Researcher: The binder, a nanobody, covers a partly helical surface of a DNA-binding protein from the Burkholderia cepacia complex, with both charged and hydrophobic side chains.

Target: MSLPSTDPTMLGILTEELADQVGCKTRTIHKRYSQTGSYHGVRPIGKLPSRRLLWPANAVEQLLEQGTGLSRN

Starting binder: QVQLVESGGGLVQAGGSLRLSCAASGFTNSRPIRAWYRQAPGKEREWVAAILVKNGTPRYADSVKGRFTISRDNAKNTVYLQMNSLKPEDTAVYYCNVLSASDDDDEQNYWGQGTQVTVSA

Here is the predicted structure of the unmutated complex.
């Protein structure tokens, strides 16, 4: 189900923005996602029609609370 | 050899303050996130505070907002956690954590050995 007529970035952030907030490369996030389906336990909320991943707007907070070193590390 | 060393823990009365330090050494890769976690007896380890290295932005768990302040001293490779208005519920072993990122797009978490904070009523 596509989202109704909203700018996709209003629903979340793209990988480039997540990488900028974390301070890593976009390839780093893509690599983890391709390997595990998530980035440190944070899952995308969807894919855009352009096939770009959409991450939660609060992805960094989720990453910290889900424990970059607490779960699965 | 990578090392993280916490210090500054101790016994303090409720309402008191402590300042924790985490000195990092041996890192050659970037360290985009530096954080504090804690683990109380019988509980799972939980996130407390983090600093995002790119712009120095602090982040806090709701349970500590307004009472704890994270800061850094880049010249010493050290991150601090100033803990004010301490409560018995803050009693825990406090661990520092570094997320390290290599040029090969790999990431690793490193943990210190922990420092005990005990807050008496």
């Amino acid at each position: 189900m596509s989202l109704p007529s909203t700018d996709p970035t209003m629903l979340g952030i793209l990988t480039e923005e997540l990488a900028d907030q974390v301070g890593c490369k976009t390839r780093t996030i893509h690599k983890r996602y391709s390997q595990t389906g998530s980035y440190h336990g944070v899952r995308p909320i969807g894919k855009l029609p352009s096939r770009r991943l959409l991450w939660p707007a609060n992805a960094v907070e989720q990453l910290l609370e889900q424990g970059t070193g607490l779960s699965r590390n | 050899q990578v090392q993280l060393v916490e210090s500054g823990g101790g016994l303090v009365q409720a309402g008191g303050s402590l300042r924790l330090s985490c000195a990092a050494s041996g890192f050659t890769n970037s360290r985009p996130i530096r954080a504090w976690y804690r683990q109380a007896p019988g509980k799972e380890r939980e996130w407390v505070a983090a600093i995002l290295v790119k712009n120095g932005t602090p982040r806090y768990a709701d349970s500590v907002k307004g009472r704890f302040t994270i800061s850094r001293d880049n010249a010493k490779n050290t991150v601090y956690l100033q803990m004010n208005s301490l409560k018995p519920e803050d009693t825990a072993v406090y661990y520092c954590n570094v997320l390290s990122a290599s040029d090969d797009d790999d990431e690793q978490n490193y943990w210190g050995q922990g420092t005990q904070v005990t807050v008496s009523a």

Modeller: Nothing here is measured in a lab; structures and effects alike are computed. Numbering is sequential along each chain. Each design is compared with the reference, the best so far.

Researcher: What do K54G in CDR2 and N109R in CDR3 do?

Modeller: Predicted affinity falls. Glycine gives up Lys54's salt bridge to target Asp20. Arg109 gains a hydrogen bond to target Leu63's backbone, but the pose shifts, and neither mutation can be blamed alone.

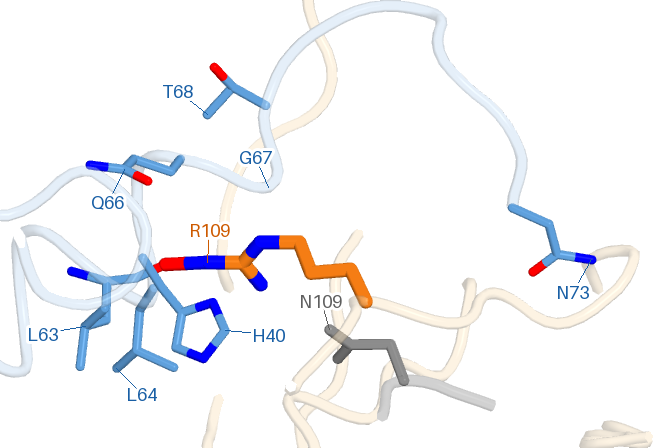
N109R near target Leu63 and Gly67, with the old side chain gray, the new orange and target residues blue. Here and below, any dashes link polar atoms that lie close in one sampled model; the description keeps to bonds found in a majority of the models.

Researcher: And R59N in CDR2 with E107G in CDR3?

Modeller: The pair is computed to be unfavorable, and no reliable pose emerges. Arg59 had paired with target Glu61, while Glu107 engaged target Arg32, Tyr39 and His40. Losing either charge could matter.

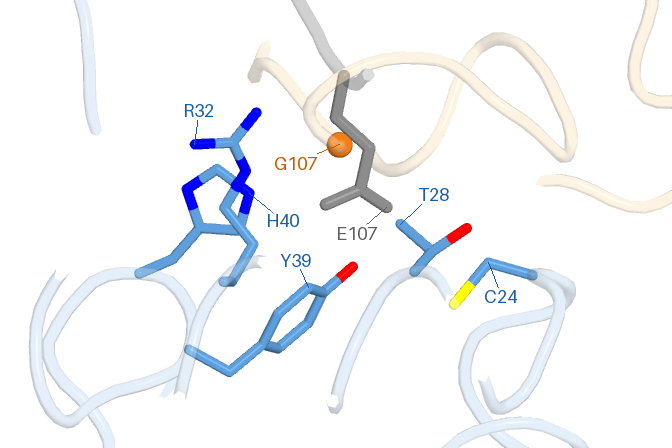
E107G beside target Arg32, Tyr39 and His40.

Researcher: What about D105Y in CDR3?

Modeller: Predicted affinity drops. Asp105 formed a salt bridge with target Arg27; the bulky, neutral tyrosine cannot, and only grazes target Lys31.

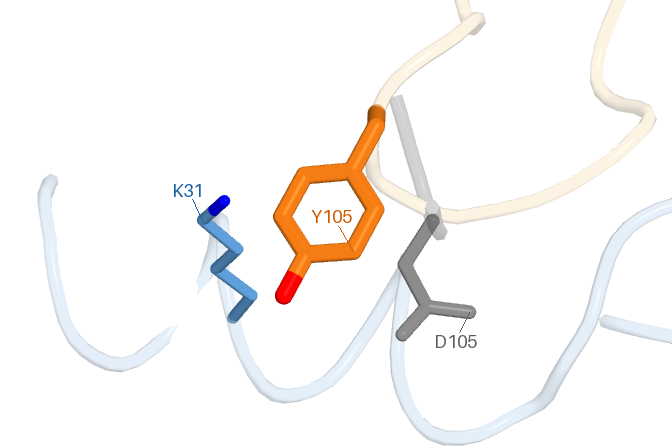
D105Y near target Lys31, with the old binder overlaid on the new pose.

Researcher: K54Q with N109Q?

Modeller: This design is computed to be unfavorable. Gln54 still touches target Asp20 but lacks the charge for a salt bridge. Gln109 finds no lasting partner, and the binder shifts.

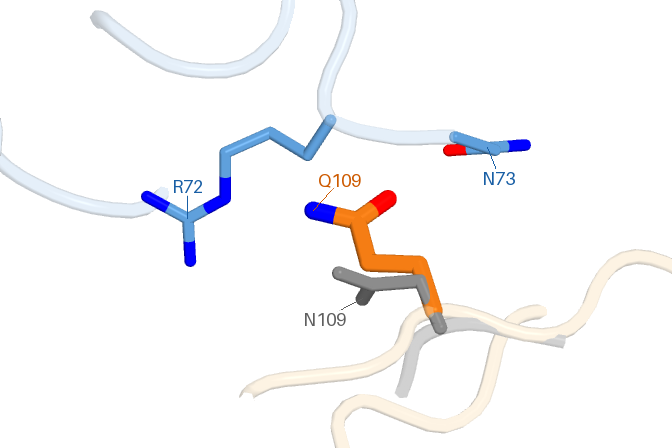
N109Q near target Arg72 and Asn73, with the old binder overlaid on the new pose.

Researcher: E107D with N109D?

Modeller: Predicted affinity falls. One mutation shortens the acid facing target Arg32, and the other adds charge near target Gly69. With no dependable pose, the cause stays unclear.

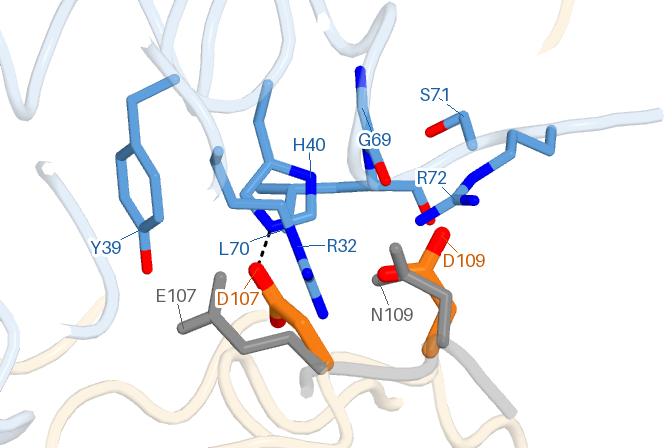
E107D and N109D with target Arg32, Tyr39, His40 and Gly69.

Researcher: P32G in CDR1 with E107D?

Modeller: Predicted affinity rises, and this becomes the reference. Pro32 rested against target Val22 and Gly23; glycine, which has the amide hydrogen proline lacks, makes a backbone hydrogen bond with Val22. Asp107 keeps the glutamate's contacts. Neither earns sole credit, but aspartate evidently fits here.

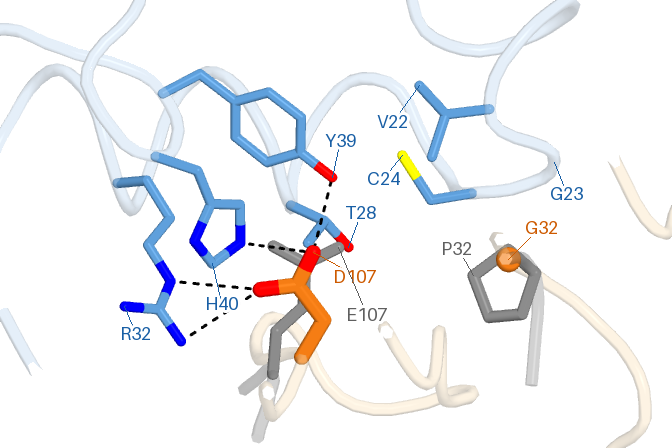
P32G and E107D with target Val22, Arg32, Tyr39 and His40.

Researcher: What does D107N do?

Modeller: It is computed to be unfavorable. The amide keeps hydrogen bonds to target Tyr39 and His40 but loses both the salt bridge and the backbone bond to target Arg32. Charge probably helps here.

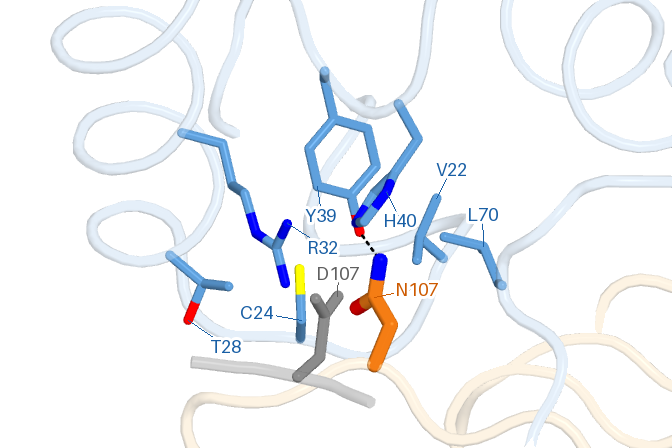
D107N beside target Arg32, Tyr39 and His40.

Researcher: R31K in CDR1?

Modeller: Predicted affinity holds steady, so the reference stays. Arginine lay against target Gly23 and lysine only brushes it; neither forms a salt bridge.

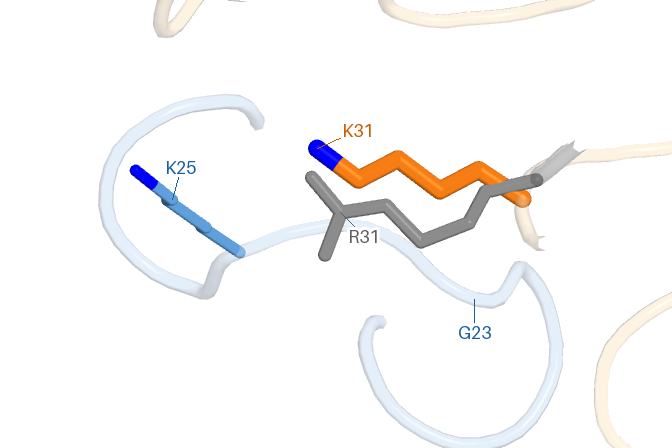
R31K near target Gly23 and Lys25.

Researcher: D104H in CDR3?

Modeller: The computed effect is neutral. Neither residue keeps a stable contact with the target in these models.

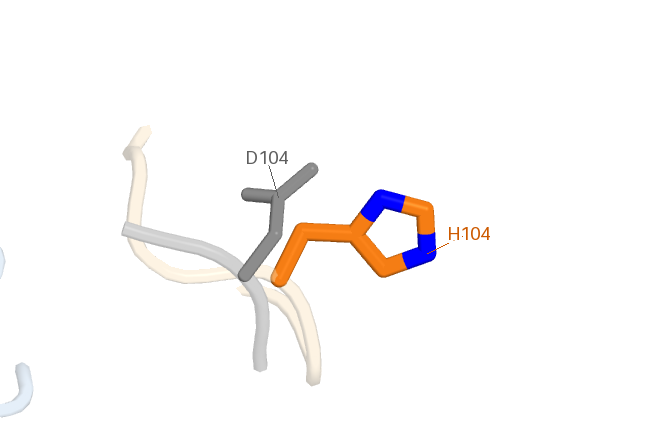
D104H, with no target residue close enough to draw.

Researcher: G32A?

Modeller: Predicted affinity falls. The backbone bond to target Val22 disappears, as does binder Asp105's salt bridge to target Arg27. The added methyl may alter how the loop settles.

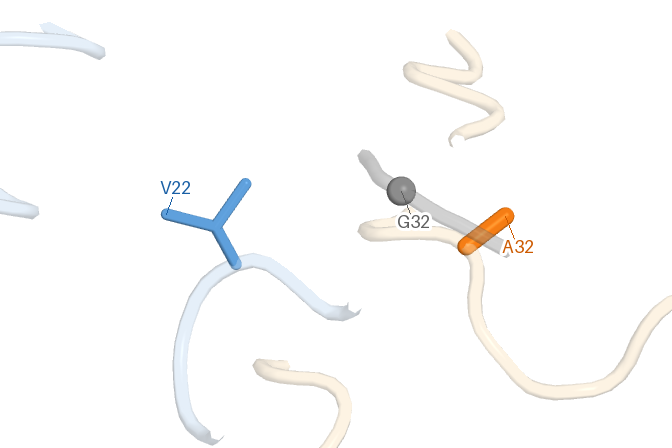
G32A near target Val22.

Researcher: L99Q and N109M, both in CDR3?

Modeller: Together they are computed to be unfavorable. Leu99 nestled against target His40 and Leu63, a hydrophobic contact that polar glutamine does not keep. Met109 also loses asparagine's contact with target Ser71.

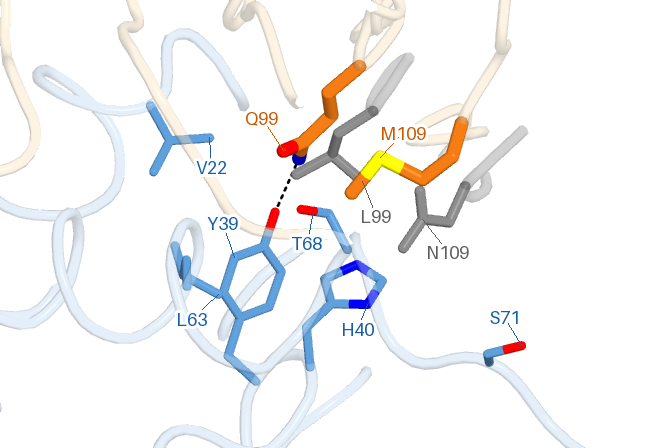
L99Q and N109M with target His40, Leu63 and Ser71.

Researcher: R59N with L99K?

Modeller: Predicted affinity declines. Asn59 loses the salt bridge to target Glu61, and Lys99 leaves leucine's spot, just skimming target Leu64. Either loss could be responsible.

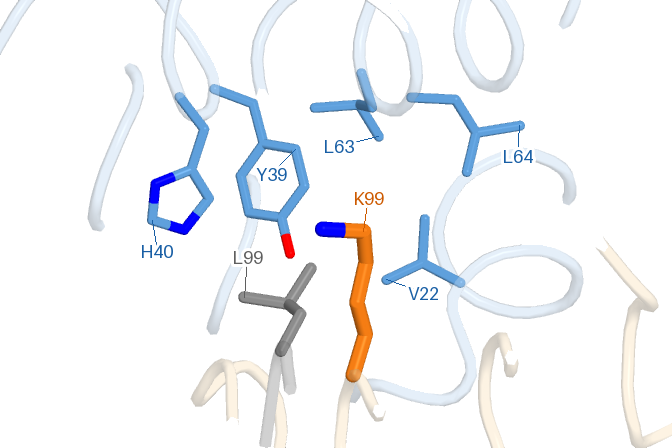
L99K near target His40, Leu63 and Leu64.

Researcher: A35L in CDR1 with D107Y?

Modeller: Predicted affinity falls sharply, and the pose becomes unreliable. Ala35 had no regular target contact, while Asp107 sat among target Thr28, Arg32, Tyr39 and His40. Tyrosine may crowd that site, though leucine could also disturb the binder.

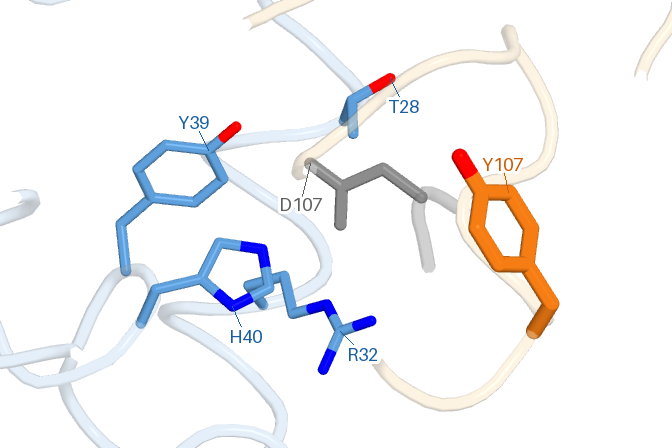
D107Y, overlaid on the reference pose, beside target Thr28, Arg32, Tyr39 and His40.

Researcher: N109G?

Modeller: Predicted affinity is essentially unchanged. The contact with target Ser71 goes, suggesting that it contributes little.

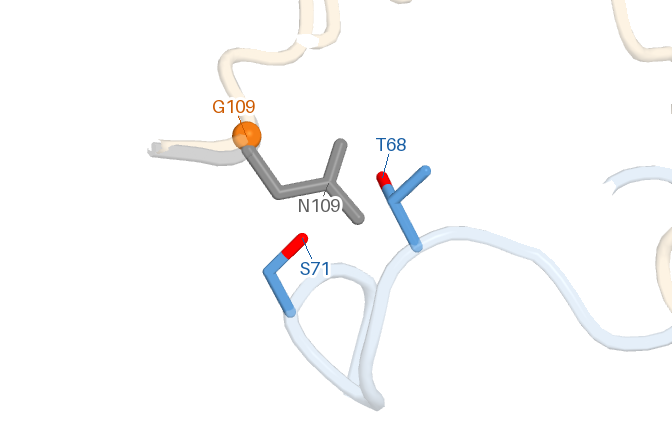
N109G near target Thr68 and Ser71.

Researcher: G32R with D107H?

Modeller: The pair is computed to be neutral, and the reference stays. The new arginine loses glycine's bond to target Val22. His107 still hydrogen-bonds to target Tyr39 and His40, without the salt bridge. The pose shifts, and new contacts from binder Trp47 and Leu52 may compensate, so neither replaced residue seems indispensable.

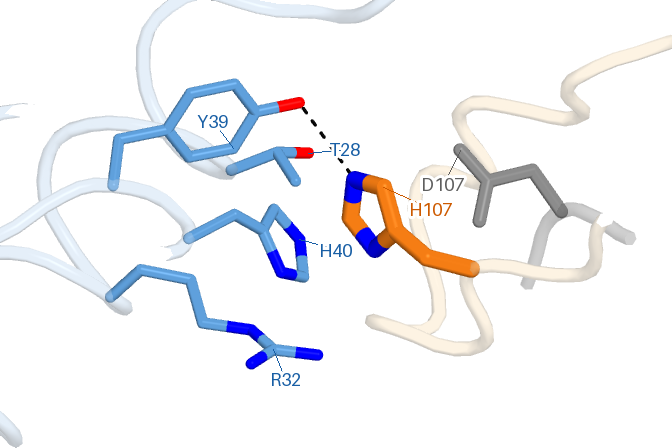
D107H near target Arg32, Tyr39 and His40, with the old binder overlaid on the new pose.

Researcher: R31I?

Modeller: Predicted affinity rises, making this the reference. Isoleucine lies against target Gly23 just as arginine did, and binder Leu52 gains contact with target Val60. Removing positive charge near target Lys25 might help, but the contacts give no clear explanation.

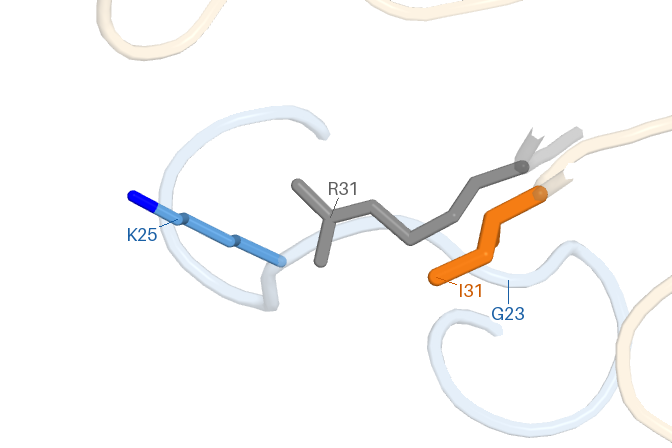
R31I near target Gly23 and Lys25.

Researcher: N97Y and N109L in CDR3?

Modeller: This design is computed to be unfavorable. Position 97 stays marginal, brushing target Leu63 instead of Thr68. Leu109 touches target His40 and Thr68 but cannot make asparagine's hydrogen bond to the Thr68 backbone, a possible cost.

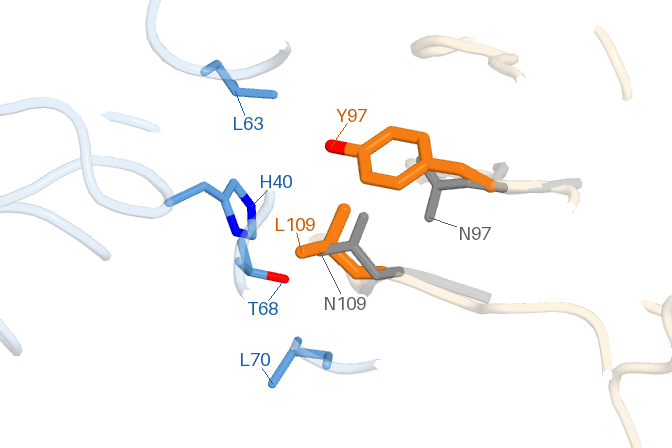
N97Y and N109L with target His40, Leu63 and Thr68.

Researcher: N97D with D105T?

Modeller: Predicted affinity falls. Asp97, like asparagine, hardly reaches target Thr68, while Thr105 gives up the salt bridge to target Arg27. That echoes D105Y and suggests the acid matters.

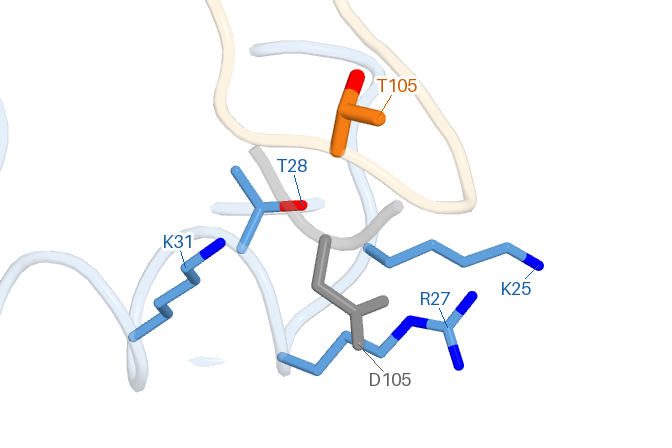
D105T near target Lys25, Arg27 and Thr28.

Researcher: T57S in CDR2 with A101D in CDR3?

Modeller: The pair is computed to be favorable and becomes the reference. Position 57 stays off the target. Alanine had no stable contact, whereas Asp101 forms a salt bridge with target Lys25 and hydrogen bonds to that residue's backbone and to target Thr28. This makes A101D the likelier cause, although no design isolates it.

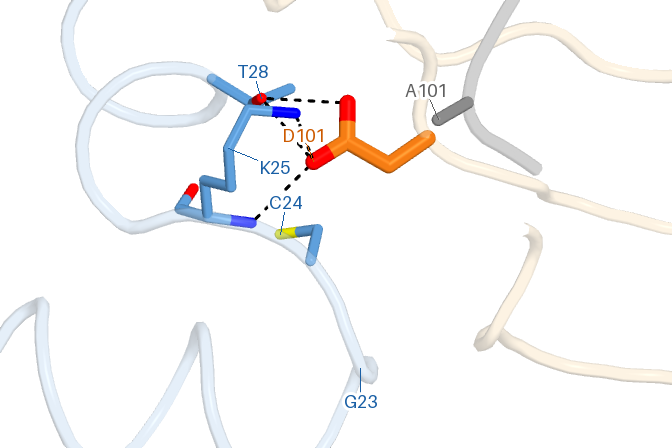
A101D beside target Cys24, Lys25 and Thr28.

Researcher: Which design is best overall?

Modeller: That one, carrying R31I, P32G, T57S, A101D and E107D. Its predicted affinity is far above the start's, and its modelled interface is confident.

Final binder: QVQLVESGGGLVQAGGSLRLSCAASGFTNSIGIRAWYRQAPGKEREWVAAILVKNGSPRYADSVKGRFTISRDNAKNTVYLQMNSLKPEDTAVYYCNVLSDSDDDDDQNYWGQGTQVTVSA

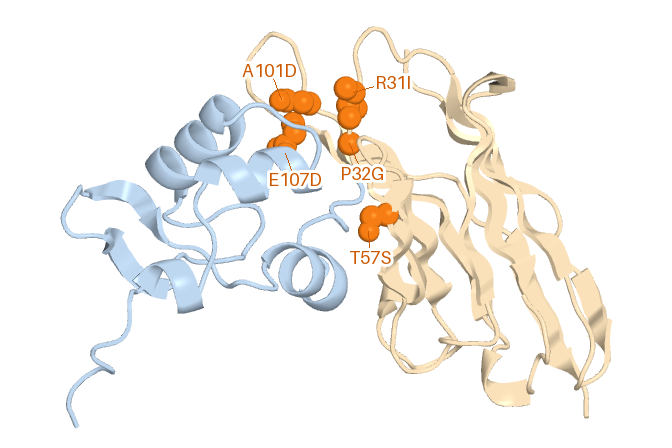
The final complex, with the target pale blue, the binder pale orange and mutated side chains as orange spheres.

Researcher: What does this target want from a binder?

Modeller: The predictions favor an acidic CDR3 facing the target's basic patch: Asp101 against Lys25, Asp105 against Lys25 and Arg27, and Asp106 and Asp107 against Arg32. Position 107 also hydrogen-bonds to target Tyr39 and His40. The target's acids appear to want the reverse, with binder Lys54 meeting Asp20 and Arg59 meeting Glu61, though those positions only changed in paired mutations.

Hydrophobic contact comes from binder Leu99 against target His40 and Leu63, and from unvaried Trp47 and Ala50 against target Leu64. In CDR1, the models favor isoleucine at 31 and glycine over alanine at 32. Position 104 tolerates histidine and 109 tolerates glycine.

They argue against removing the acid at 105 or placing asparagine at 107. Less certainly, since these came in pairs, they disfavor glycine or tyrosine at 107, polar or charged residues at 99, and larger or acidic side chains at 109.